# Fitting an antibody to a charged, helical site on a Streptomyces response regulator

A surface that mixes arginine, lysine and glutamate with exposed nonpolar side chains poses a chemical problem. Charged groups give up favorable contacts with water when a binder covers them, so they need compensating partners, while their nonpolar neighbors need a close fit. The target here, a response regulator transcription factor from Streptomyces (possibly one domain of it), presents such a surface to an antibody Fv. All complexes described are models, and the binding outcomes are predictions drawn from them, not measurements.

Target sequence: MSHREIEVVRLLAEGRSNRAIAEALYLSEATVKTHLVRVHRKLRVDNRAAAVSAAVRRGLLELT

Starting Fv: VH: QVQLVQSGAEVKKPGSSVKVSCKASGGSFSKYAYSWVRQAPGQGLEYLGWIIPIYDTTKYNEKFKGRVTITADKSTSTAYMELSSLRSEDTAVYYCARQGFSRDDPGSALAYWGQGTMVTVSS VL: DVVMTQSPLSLPVTLGQPASISCRSSQSLEDGDGNYYLYWFQQRPGQSPRRLIYKVSNRDSGVPDRFSGSGSGTDFTLKISRVEAEDVGVYYCMQDIEIPGTFGQGTKLEIK

In silico complex, binder last:
């Protein structure tokens, strides 16, 4: 995962909506959705919790 | 320090099920991946699947599709692996393992291992 | 599944001499962003496996610096600079780029 994709997944893990992620990163919601599509493809997952779980398992993200 | 303590050895008949437990201590339970790996006598290691308890997310080796179920009980800090429709080929030591997250370790698969649980399937 | 092939499968070594174990994967273990998901484990006789090295070359805490890992793409190596008696056991490589994670057949290291 790219640095930007990790930032998106970190905010996803905090329970933030796509809108809240977009606001936090100064992106559009469309751009956030594009990042999430790429993340889901790279991690071979199809939902938000699965994406966070796969990133955690790979050591790309530590939950707090 | 992280410790994983597994349930005791089991002898089972073909066609039955076994459920092995893995109790974690020495750290937070829910936020880490717990994996199950087995080793038949005199043979190598084979991955069964994993769970992250906080999300109840599981992934399985398709070889065992429909026969393996991995669960967790957050209240007791215990992961479980259940294997059904047992065959003699399922005779193995079953290990649980937790991913690592330590200082300067970004975390990755199978850092801490349980002692193993021998499961013998015989007529 | 990703196939992991180890060489040699049996490795007799004289105490104090170097040892080298090769691991080849049937596909690249890279995630497209420079991370390789290749791991090394040691299993001493009668014990649970122990992780030695994560993500190709990073030694776990408490692993002696005589152990080192290297490689990229599909070809990876575990080296022991000076074999000691306590190094006897079976060594496994594992990939974790694809589900399920898969292990090599193991390399049995013995003192001759």
């Amino acid at each position: 995962m790219s640095h930007r994709e990790i930032e998106v997944v970190r905010l996803l893990a905090e329970g933030r909506s796509n809108r809240a992620i977009a606001e936090a990163l100064y992106l559009s919601e469309a751009t956030v959705k594009t990042h999430l599509v790429r993340v889901h493809r790279k991690l071979r997952v199809d939902n938000r919790a699965a994406a966070v779980s796969a990133a955690v398992r790979r050591g790309l993200l530590e939950l707090t | 320090q992280v410790q994983l303590v597994q349930s005791g050895a089991e002898v089972k008949k073909p066609g039955s099920s076994v459920k092995v437990s893995c109790k974690a201590s020495g750290g937070s339970f829910s936020k880490y991946a717990y994996s199950w790996v087995r080793q038949a006598p005199g043979q190598g290691l084979e991955y069964l699947g994993w769970i992250i308890p906080i999300y109840d997310t599981t992934k399985y080796n398709e070889k065992f599709k429909g026969r393996v179920t991995i669960t967790a009980d957050k209240s007791t800090s215990t992961a479980y692996m259940e294997l059904s429709s047992l065959r003699s080929e399922d005779t193995a030591v079953y290990y649980c393992a937790r991913q690592g997250f330590s200082r300067d370790d970004p975390g990755s698969a199978l850092a801490y291992w349980g002692q193993g649980t021998m499961v013998t399937v015989s007529s | 599944d990703v196939v992991m092939t180890q060489s040699p499968l049996s490795l007799p070594v004289t105490l104090g001499q170097p040892a080298s174990i090769s691991c080849r994967s049937s596909q690249s273990l890279e995630d497209g962003d420079g991370n390789y998901y290749l791991y090394w484990f040691q299993q001493r006789p009668g014990q649970s496996p122990r992780r030695l090295i994560y993500k190709v070359s990073n030694r776990d805490s408490g692993v002696p610096d005589r152990f080192s890992g290297s490689g990229s793409g599909t070809d990876f190596t575990l080296k022991i600079s000076r074999v000691e008696a306590e190094d006897v056991g079976v060594y496994y490589c594992m990939q974790d780029i694809e589900i399920p994670g898969t292990f090599g057949q193991g390399t049995k290291l013995e003192i001759k």

Antibody residues are marked HC for the heavy chain or LC for the light chain, and unmarked residues belong to the target. Numbering runs sequentially along each chain, without an antibody numbering scheme. Each variant is compared with the parent, meaning the best design so far.

## The CDR3 loops and the center of the site

The first variant combines HC Ser35Leu with HC Phe101Gly. The serine has no consistent contact with the target, whereas the phenylalanine, in CDR-H3, rests against Gly59, Leu61 and Glu62 in a target loop. The variant is predicted to bind worse, and the parent stays. Modeling yields no reliable placement for the complex. Removing the ring plausibly costs packing, but the new leucine could also disturb the antibody itself.

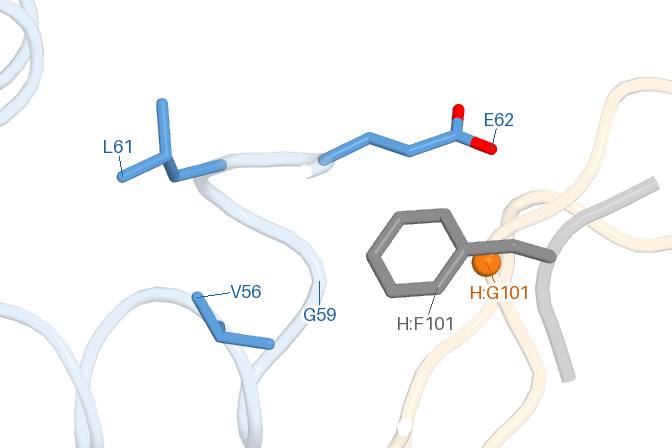
HC Phe101Gly is shown near Val56, Gly59, Leu61 and Glu62, with the old residue in gray, the new one in orange and the target's residues in blue. Each close-up shows one of several predicted models, with close polar atoms joined by dashes; some don't hold up in repeat predictions, and the text doesn't count them.

HC Ala109Lys lengthens a CDR-H3 residue that only grazes Arg57, on a target helix. Predicted affinity falls sharply, and the binding geometry is uncertain. A likely reason is that a long, positive side chain both crowds and repels the arginine.

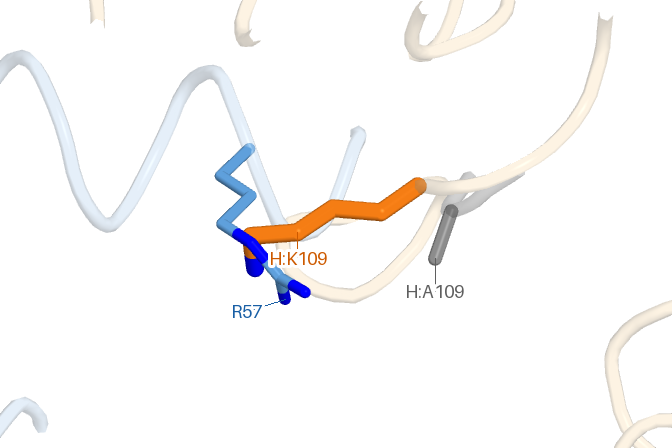
HC Ala109Lys is shown beside Arg57, with the variant superimposed on the parent's pose.

HC Ala109Gly shortens that same lightly engaged residue and comes with LC Ile99Glu, at a CDR-L3 position with no lasting target contact. The predicted effect is positive, and both mutations enter the parent. The glycine still only skims Arg57, but the glutamate forms a salt bridge with it. Elsewhere, the LC Ser28 backbone gains a hydrogen bond to Arg44, and HC Lys31 loses one to the Leu63 backbone. The new charge pair is an appealing explanation, although neither mutation is tested alone.

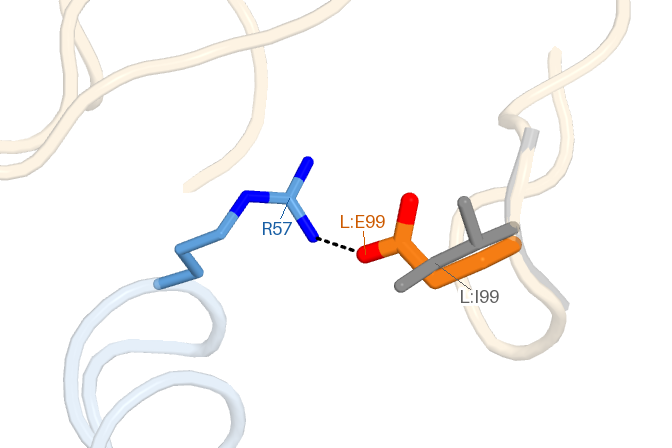
LC Ile99Glu is shown beside Arg57, with the earlier binder superimposed on the variant's pose.

## Along the target's helices and terminal loops

The next variant carries HC Ser108Arg and LC Asp33Asn. The serine lies against Arg58. The aspartate, in CDR-L1, contacts Met1, hydrogen-bonds to its backbone and forms a salt bridge with Lys42, but also sits near the like-charged Glu5. Together the mutations are expected to hurt. The new arginine still touches Arg58 while bringing positive charge close to both it and Arg57. The asparagine keeps the Met1 contacts and loses Lys42. Either the added repulsion or the missing salt bridge could be responsible.

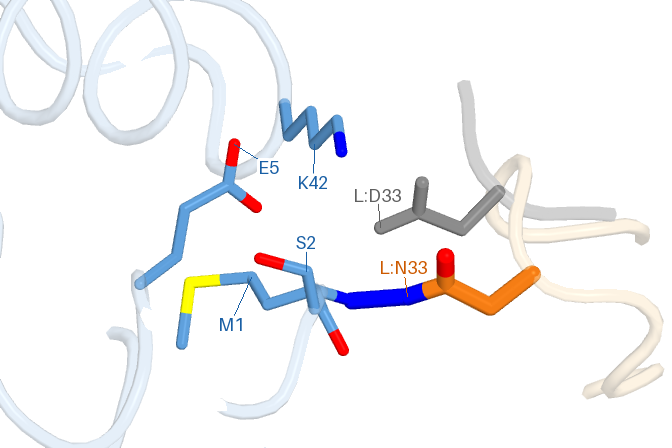
LC Asp33Asn is shown among Met1, Ser2, Glu5 and Lys42.

HC Gln99Glu and HC Phe101Val alter CDR-H3, where the glutamine hydrogen-bonds to the backbone of Val56 and Arg57 and the phenylalanine covers Gly59, Leu61 and Glu62. This variant is predicted to bind much worse. With no trustworthy model of its contacts, only chemistry can suggest why: charged glutamate cannot donate hydrogen bonds to backbone carbonyls as glutamine can, and valine covers less surface than an aromatic ring.

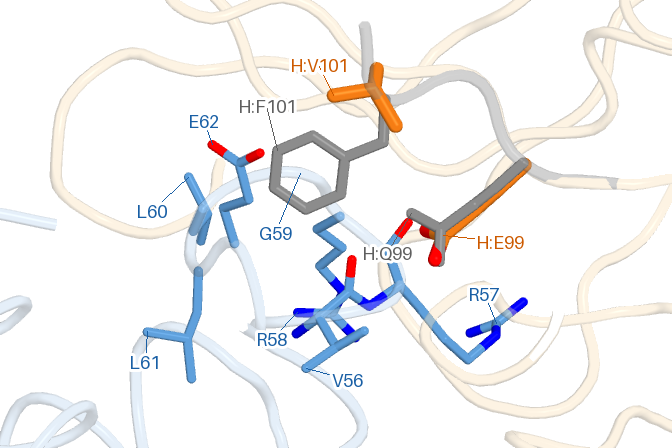
HC Gln99Glu and HC Phe101Val are overlaid on the parent's pose, alongside the target segment from Val56 to Glu62.

In CDR-H2, HC Ile52Thr replaces a side chain that nestles against Ser53 and Val56. Predicted affinity falls. Threonine still meets Ser53 but no longer reaches Val56, and HC Ile54 takes over from HC Tyr55 in touching Leu63. The larger, nonpolar isoleucine probably makes a better partner for the valine.

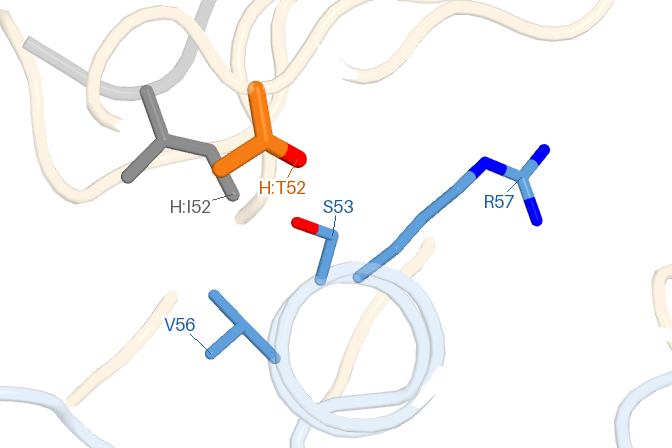
HC Ile52Thr is shown with Ser53, Val56 and Arg57.

HC Phe101Asn and LC Asp96Trp change, respectively, the ring over Gly59, Leu61 and Glu62 and an acid that pairs with Arg57. The predicted effect is strongly negative. The antibody adopts a different pose, in which the asparagine merely brushes Glu62 and Leu63 and the tryptophan leans on Arg57 without balancing its charge. Lost packing and a lost salt bridge may both contribute.

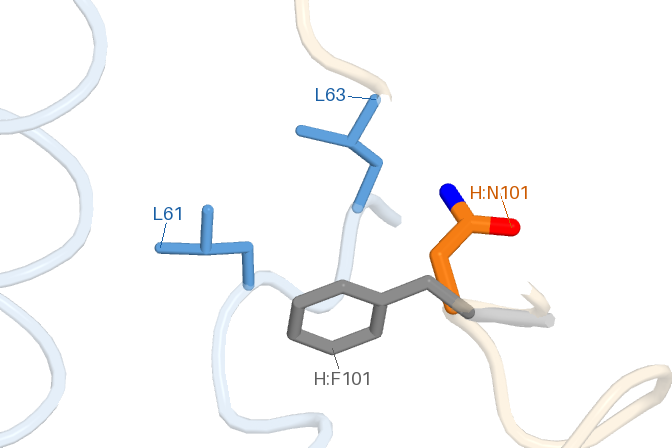
HC Phe101Asn is shown near Leu61 and Leu63, with the parent superimposed on the variant's pose.

LC Asp33Asn returns, now with HC Lys31Arg. In the parent, the aspartate engages Met1 and Lys42, and the lysine rests on Leu63. The pair is predicted to bind worse. The arginine extends its reach to Thr64, while the asparagine touches Lys42 without a salt bridge and lets go of Met1. Both variants containing this asparagine lose ground, which casts suspicion on it without isolating its effect.

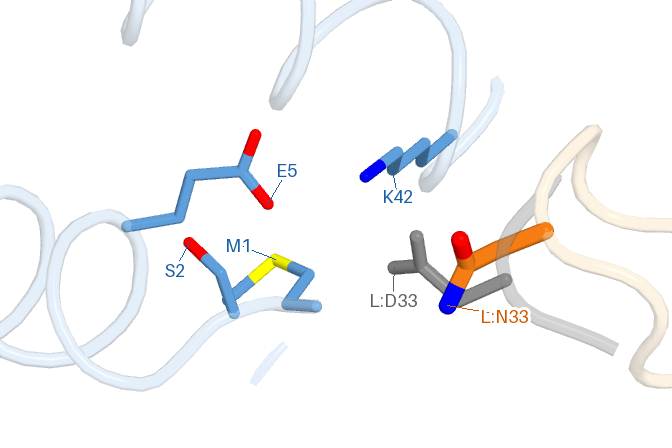
This variant's LC Asp33Asn is shown with Met1, Ser2, Glu5 and Lys42.

HC Thr57Glu puts an acid at a CDR-H2 position in marginal contact with Ser53. Predicted affinity drops steeply. The glutamate presses against Ser53 but finds no charged partner, the pose shifts, and the light chain loses contacts from LC Gln27 to Arg44 and from LC Ile97 to Arg58. The longer side chain may push the antibody out of alignment. An arginine-rich site does not necessarily welcome negative charge everywhere.

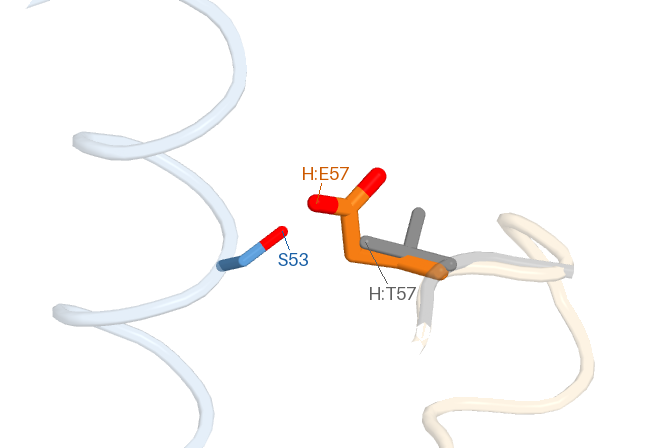
HC Thr57Glu is shown next to Ser53.

## CDR-L1 and the surface it faces

LC Tyr37Phe removes the hydroxyl from a ring that lies against Arg58. Predicted binding is essentially unchanged, and the parent is retained. Phenylalanine makes the same contact, suggesting that the hydroxyl adds little.

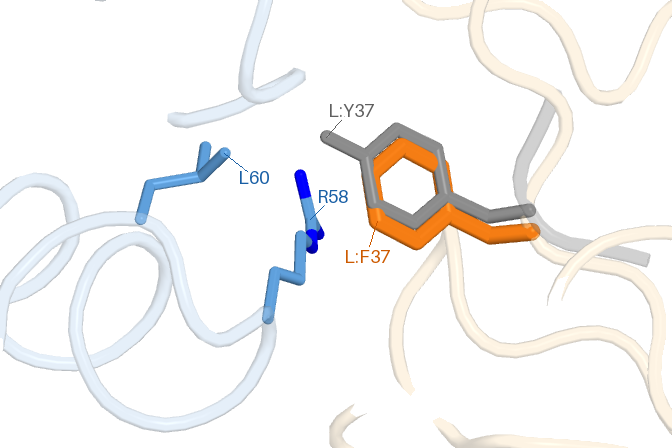
LC Tyr37Phe is shown with Arg58 and Leu60.

LC Asp33Tyr replaces the acid that engages Met1 and Lys42 while lying close to Glu5. Predicted affinity rises, and this variant becomes the parent. The tyrosine spreads across Met1, Glu5, Lys42 and Leu43 and hydrogen-bonds to Glu5. Next door, LC Gly32 gains a backbone-to-backbone hydrogen bond with Lys42. Broader packing, together with a hydrogen bond in place of charge repulsion, appears to outweigh the lost salt bridge. Asparagine also removes the charge but offers much less surface in return.

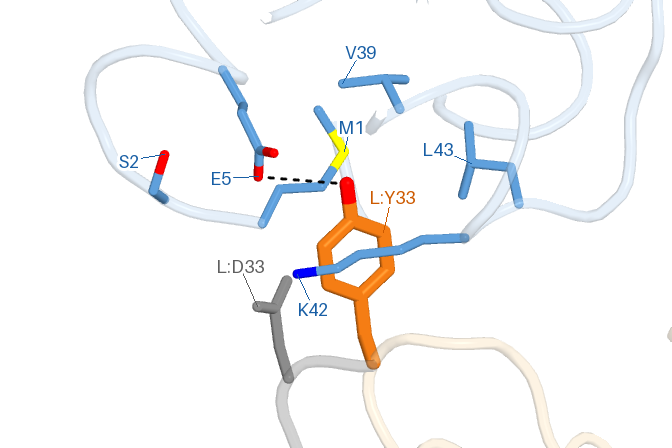
LC Asp33Tyr is shown among Met1, Ser2, Glu5, Val39, Lys42 and Leu43.

LC Ser28Tyr introduces a ring where the serine's backbone hydrogen-bonds to Arg44. The predicted effect is neutral, so the mutation is not kept. The hydrogen bond disappears and the tyrosine makes only glancing contact with Arg44, which suggests that little depends on this position.

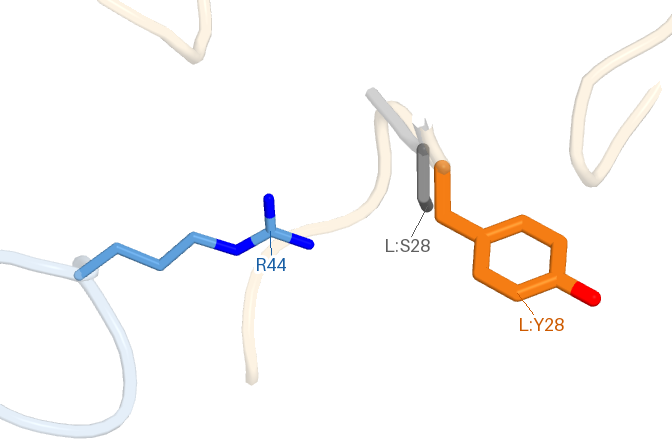
LC Ser28Tyr is shown beside Arg44.

LC Gly32Thr adds a side chain to the residue whose backbone bonds to that of Lys42. Predicted affinity holds about level, and the parent keeps its glycine. Threonine touches Lys42 and hydrogen-bonds to its backbone, while HC Lys31 trades polar contacts with Glu62 and Leu63 for contacts with Thr64. The gains and losses may simply cancel.

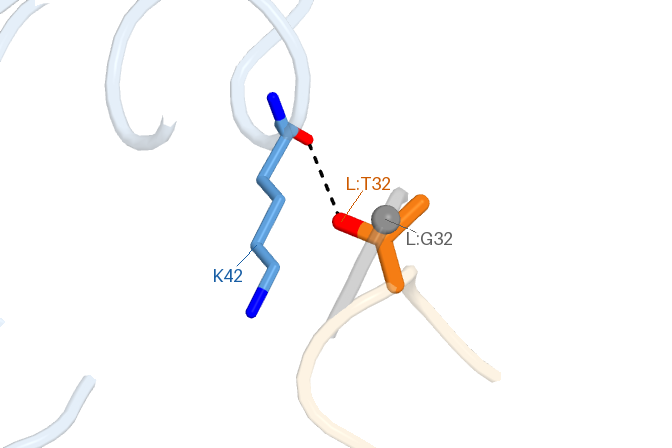
LC Gly32Thr is shown beside Lys42.

## CDR-H1 and CDR-H2, with the loops around them

HC Tyr55Leu replaces a ring that touches Ala13, Val52 and Leu63 and hydrogen-bonds to the Ala13 backbone. The mutation is expected to help and is carried forward. Leucine keeps Val52 and Leu63 but gives up Ala13, so the contacts alone do not explain the gain. A compact aliphatic side chain may just fit this nonpolar patch more comfortably.

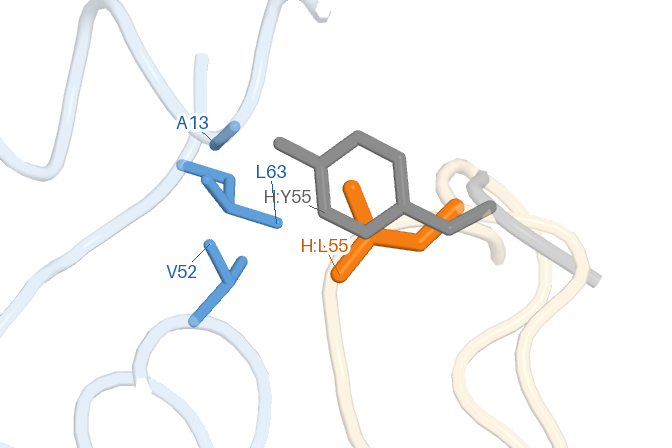
HC Tyr55Leu is shown with Ala13, Val52 and Leu63.

HC Trp50Ser removes a broad ring that lies against Ser53 and Arg57. The variant is predicted to bind worse. Serine does hydrogen-bond to Arg57, but that arginine loses its packing with HC Ala33, its hydrogen bond with HC Tyr47 and its salt bridge with LC Asp96. The tryptophan probably helps hold Arg57 among these partners.

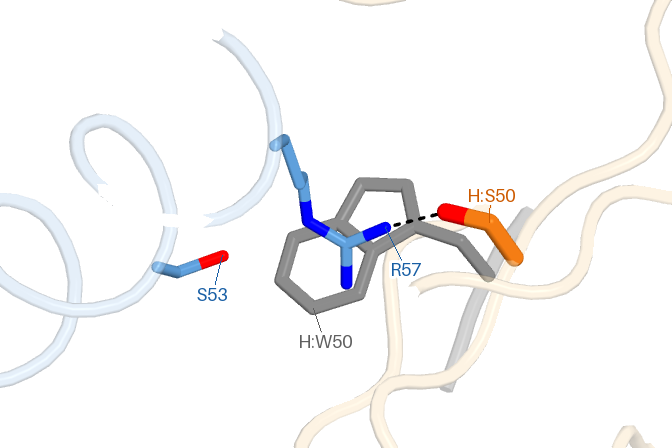
HC Trp50Ser is shown with Ser53 and Arg57.

HC Ala33Ile and HC Gly109Asp enlarge small residues beside Arg57, which the alanine packs against and the glycine scarcely reaches. Predicted affinity falls by a large margin. Locally the changes look attractive, since isoleucine adds contact with Val56 and aspartate forms a salt bridge with Arg57. However, HC Leu55 loses Val52, HC Ser108 loses Arg58, and the salt bridge from LC Glu98 to Arg44 breaks. Extra bulk at the center, from either mutation or both, may loosen the surrounding interface.

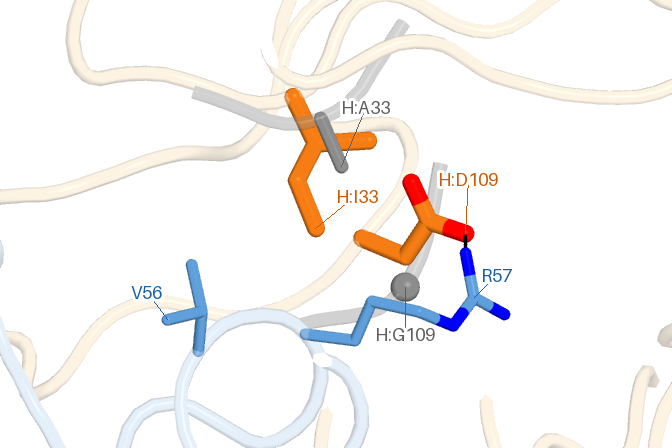
HC Ala33Ile and HC Gly109Asp are shown with Val56 and Arg57.

HC Trp50Asp swaps the ring on Ser53 and Arg57 for an acid, and the accompanying LC Asp31Thr alters a residue in faint contact with Lys42, Arg44, Arg58 and Leu60. The predicted effect is negative. The new aspartate pairs with Arg57, but HC Ala33 and HC Tyr47 again lose hold of that arginine, and the threonine only grazes Arg44. The resemblance to HC Trp50Ser suggests that a polar bond cannot replace the ring, though the light-chain mutation may contribute.

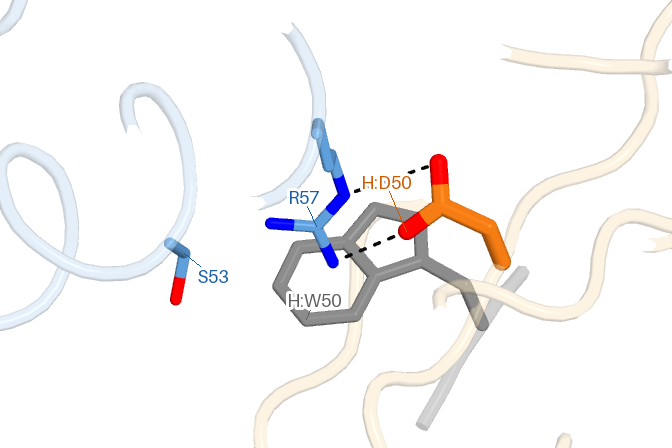
HC Trp50Asp is shown with Ser53 and Arg57.

HC Lys31His is paired with LC Tyr33Ala. In the parent, the lysine forms a salt bridge with Glu62 and touches Leu63, while the tyrosine covers Met1, Glu5, Lys42 and Leu43. The combination is expected to hurt greatly. Histidine touches Leu63 and Thr64 but makes no salt bridge, alanine hardly reaches Met1, and LC Gly32 loses its bond to Lys42. Stripping away the tyrosine's packing is a likely cost, though it cannot be separated from the loss of the lysine.

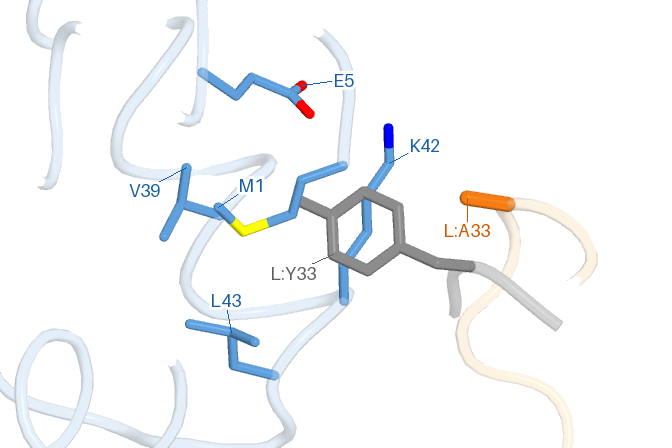
LC Tyr33Ala is shown among Met1, Glu5, Val39, Lys42 and Leu43.

## The whole interface

The best design overall carries HC Tyr55Leu, HC Ala109Gly, LC Asp33Tyr and LC Ile99Glu. It is predicted to bind far better than the starting Fv, and its interface is modeled with confidence.

Final Fv: VH: QVQLVQSGAEVKKPGSSVKVSCKASGGSFSKYAYSWVRQAPGQGLEYLGWIIPILDTTKYNEKFKGRVTITADKSTSTAYMELSSLRSEDTAVYYCARQGFSRDDPGSGLAYWGQGTMVTVSS VL: DVVMTQSPLSLPVTLGQPASISCRSSQSLEDGYGNYYLYWFQQRPGQSPRRLIYKVSNRDSGVPDRFSGSGSGTDFTLKISRVEAEDVGVYYCMQDIEEPGTFGQGTKLEIK

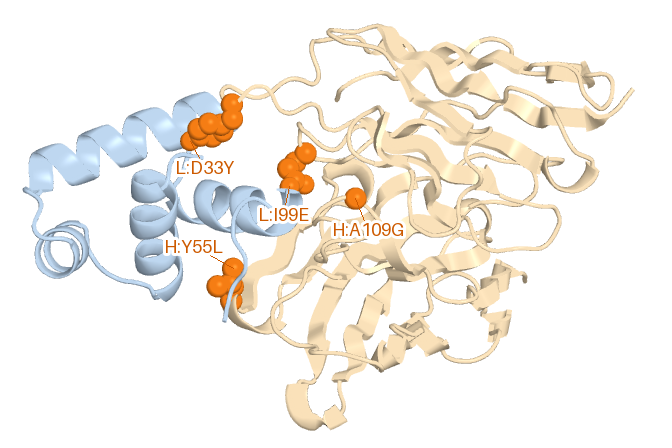
The final complex is shown with the target in pale blue, the antibody in pale orange and the side chains that differ from the start as orange spheres.

The predictions favor a binder that surrounds Arg57 with both charge and shape: acids at LC 96 and LC 99, a hydrogen bond from HC Tyr47, a broad ring at HC 50, and small residues at HC 33 and HC 109. Around this center, LC Glu98 pairs with Arg44, HC Gln99 offers an amide to the target's backbone, and Arg58 rests against HC Ser108 and an aromatic ring at LC 37, either tyrosine or phenylalanine.

Farther out, the models favor well-matched packing: tyrosine at LC 33 between Glu5 and Lys42, isoleucine at HC 52 against Val56, and leucine at HC 55 against Val52 and Leu63. Phenylalanine at HC 101 also appears worth keeping, although it is only ever replaced alongside another mutation. LC 28 and LC 32 tolerate the substitutions tried.

The predictions argue against positive charge beside Arg57 and Arg58, added bulk at the center, glutamate at HC 57, and trading large packing side chains for small or polar ones. A new salt bridge seems useful here only when the rest of the interface stays in place around it.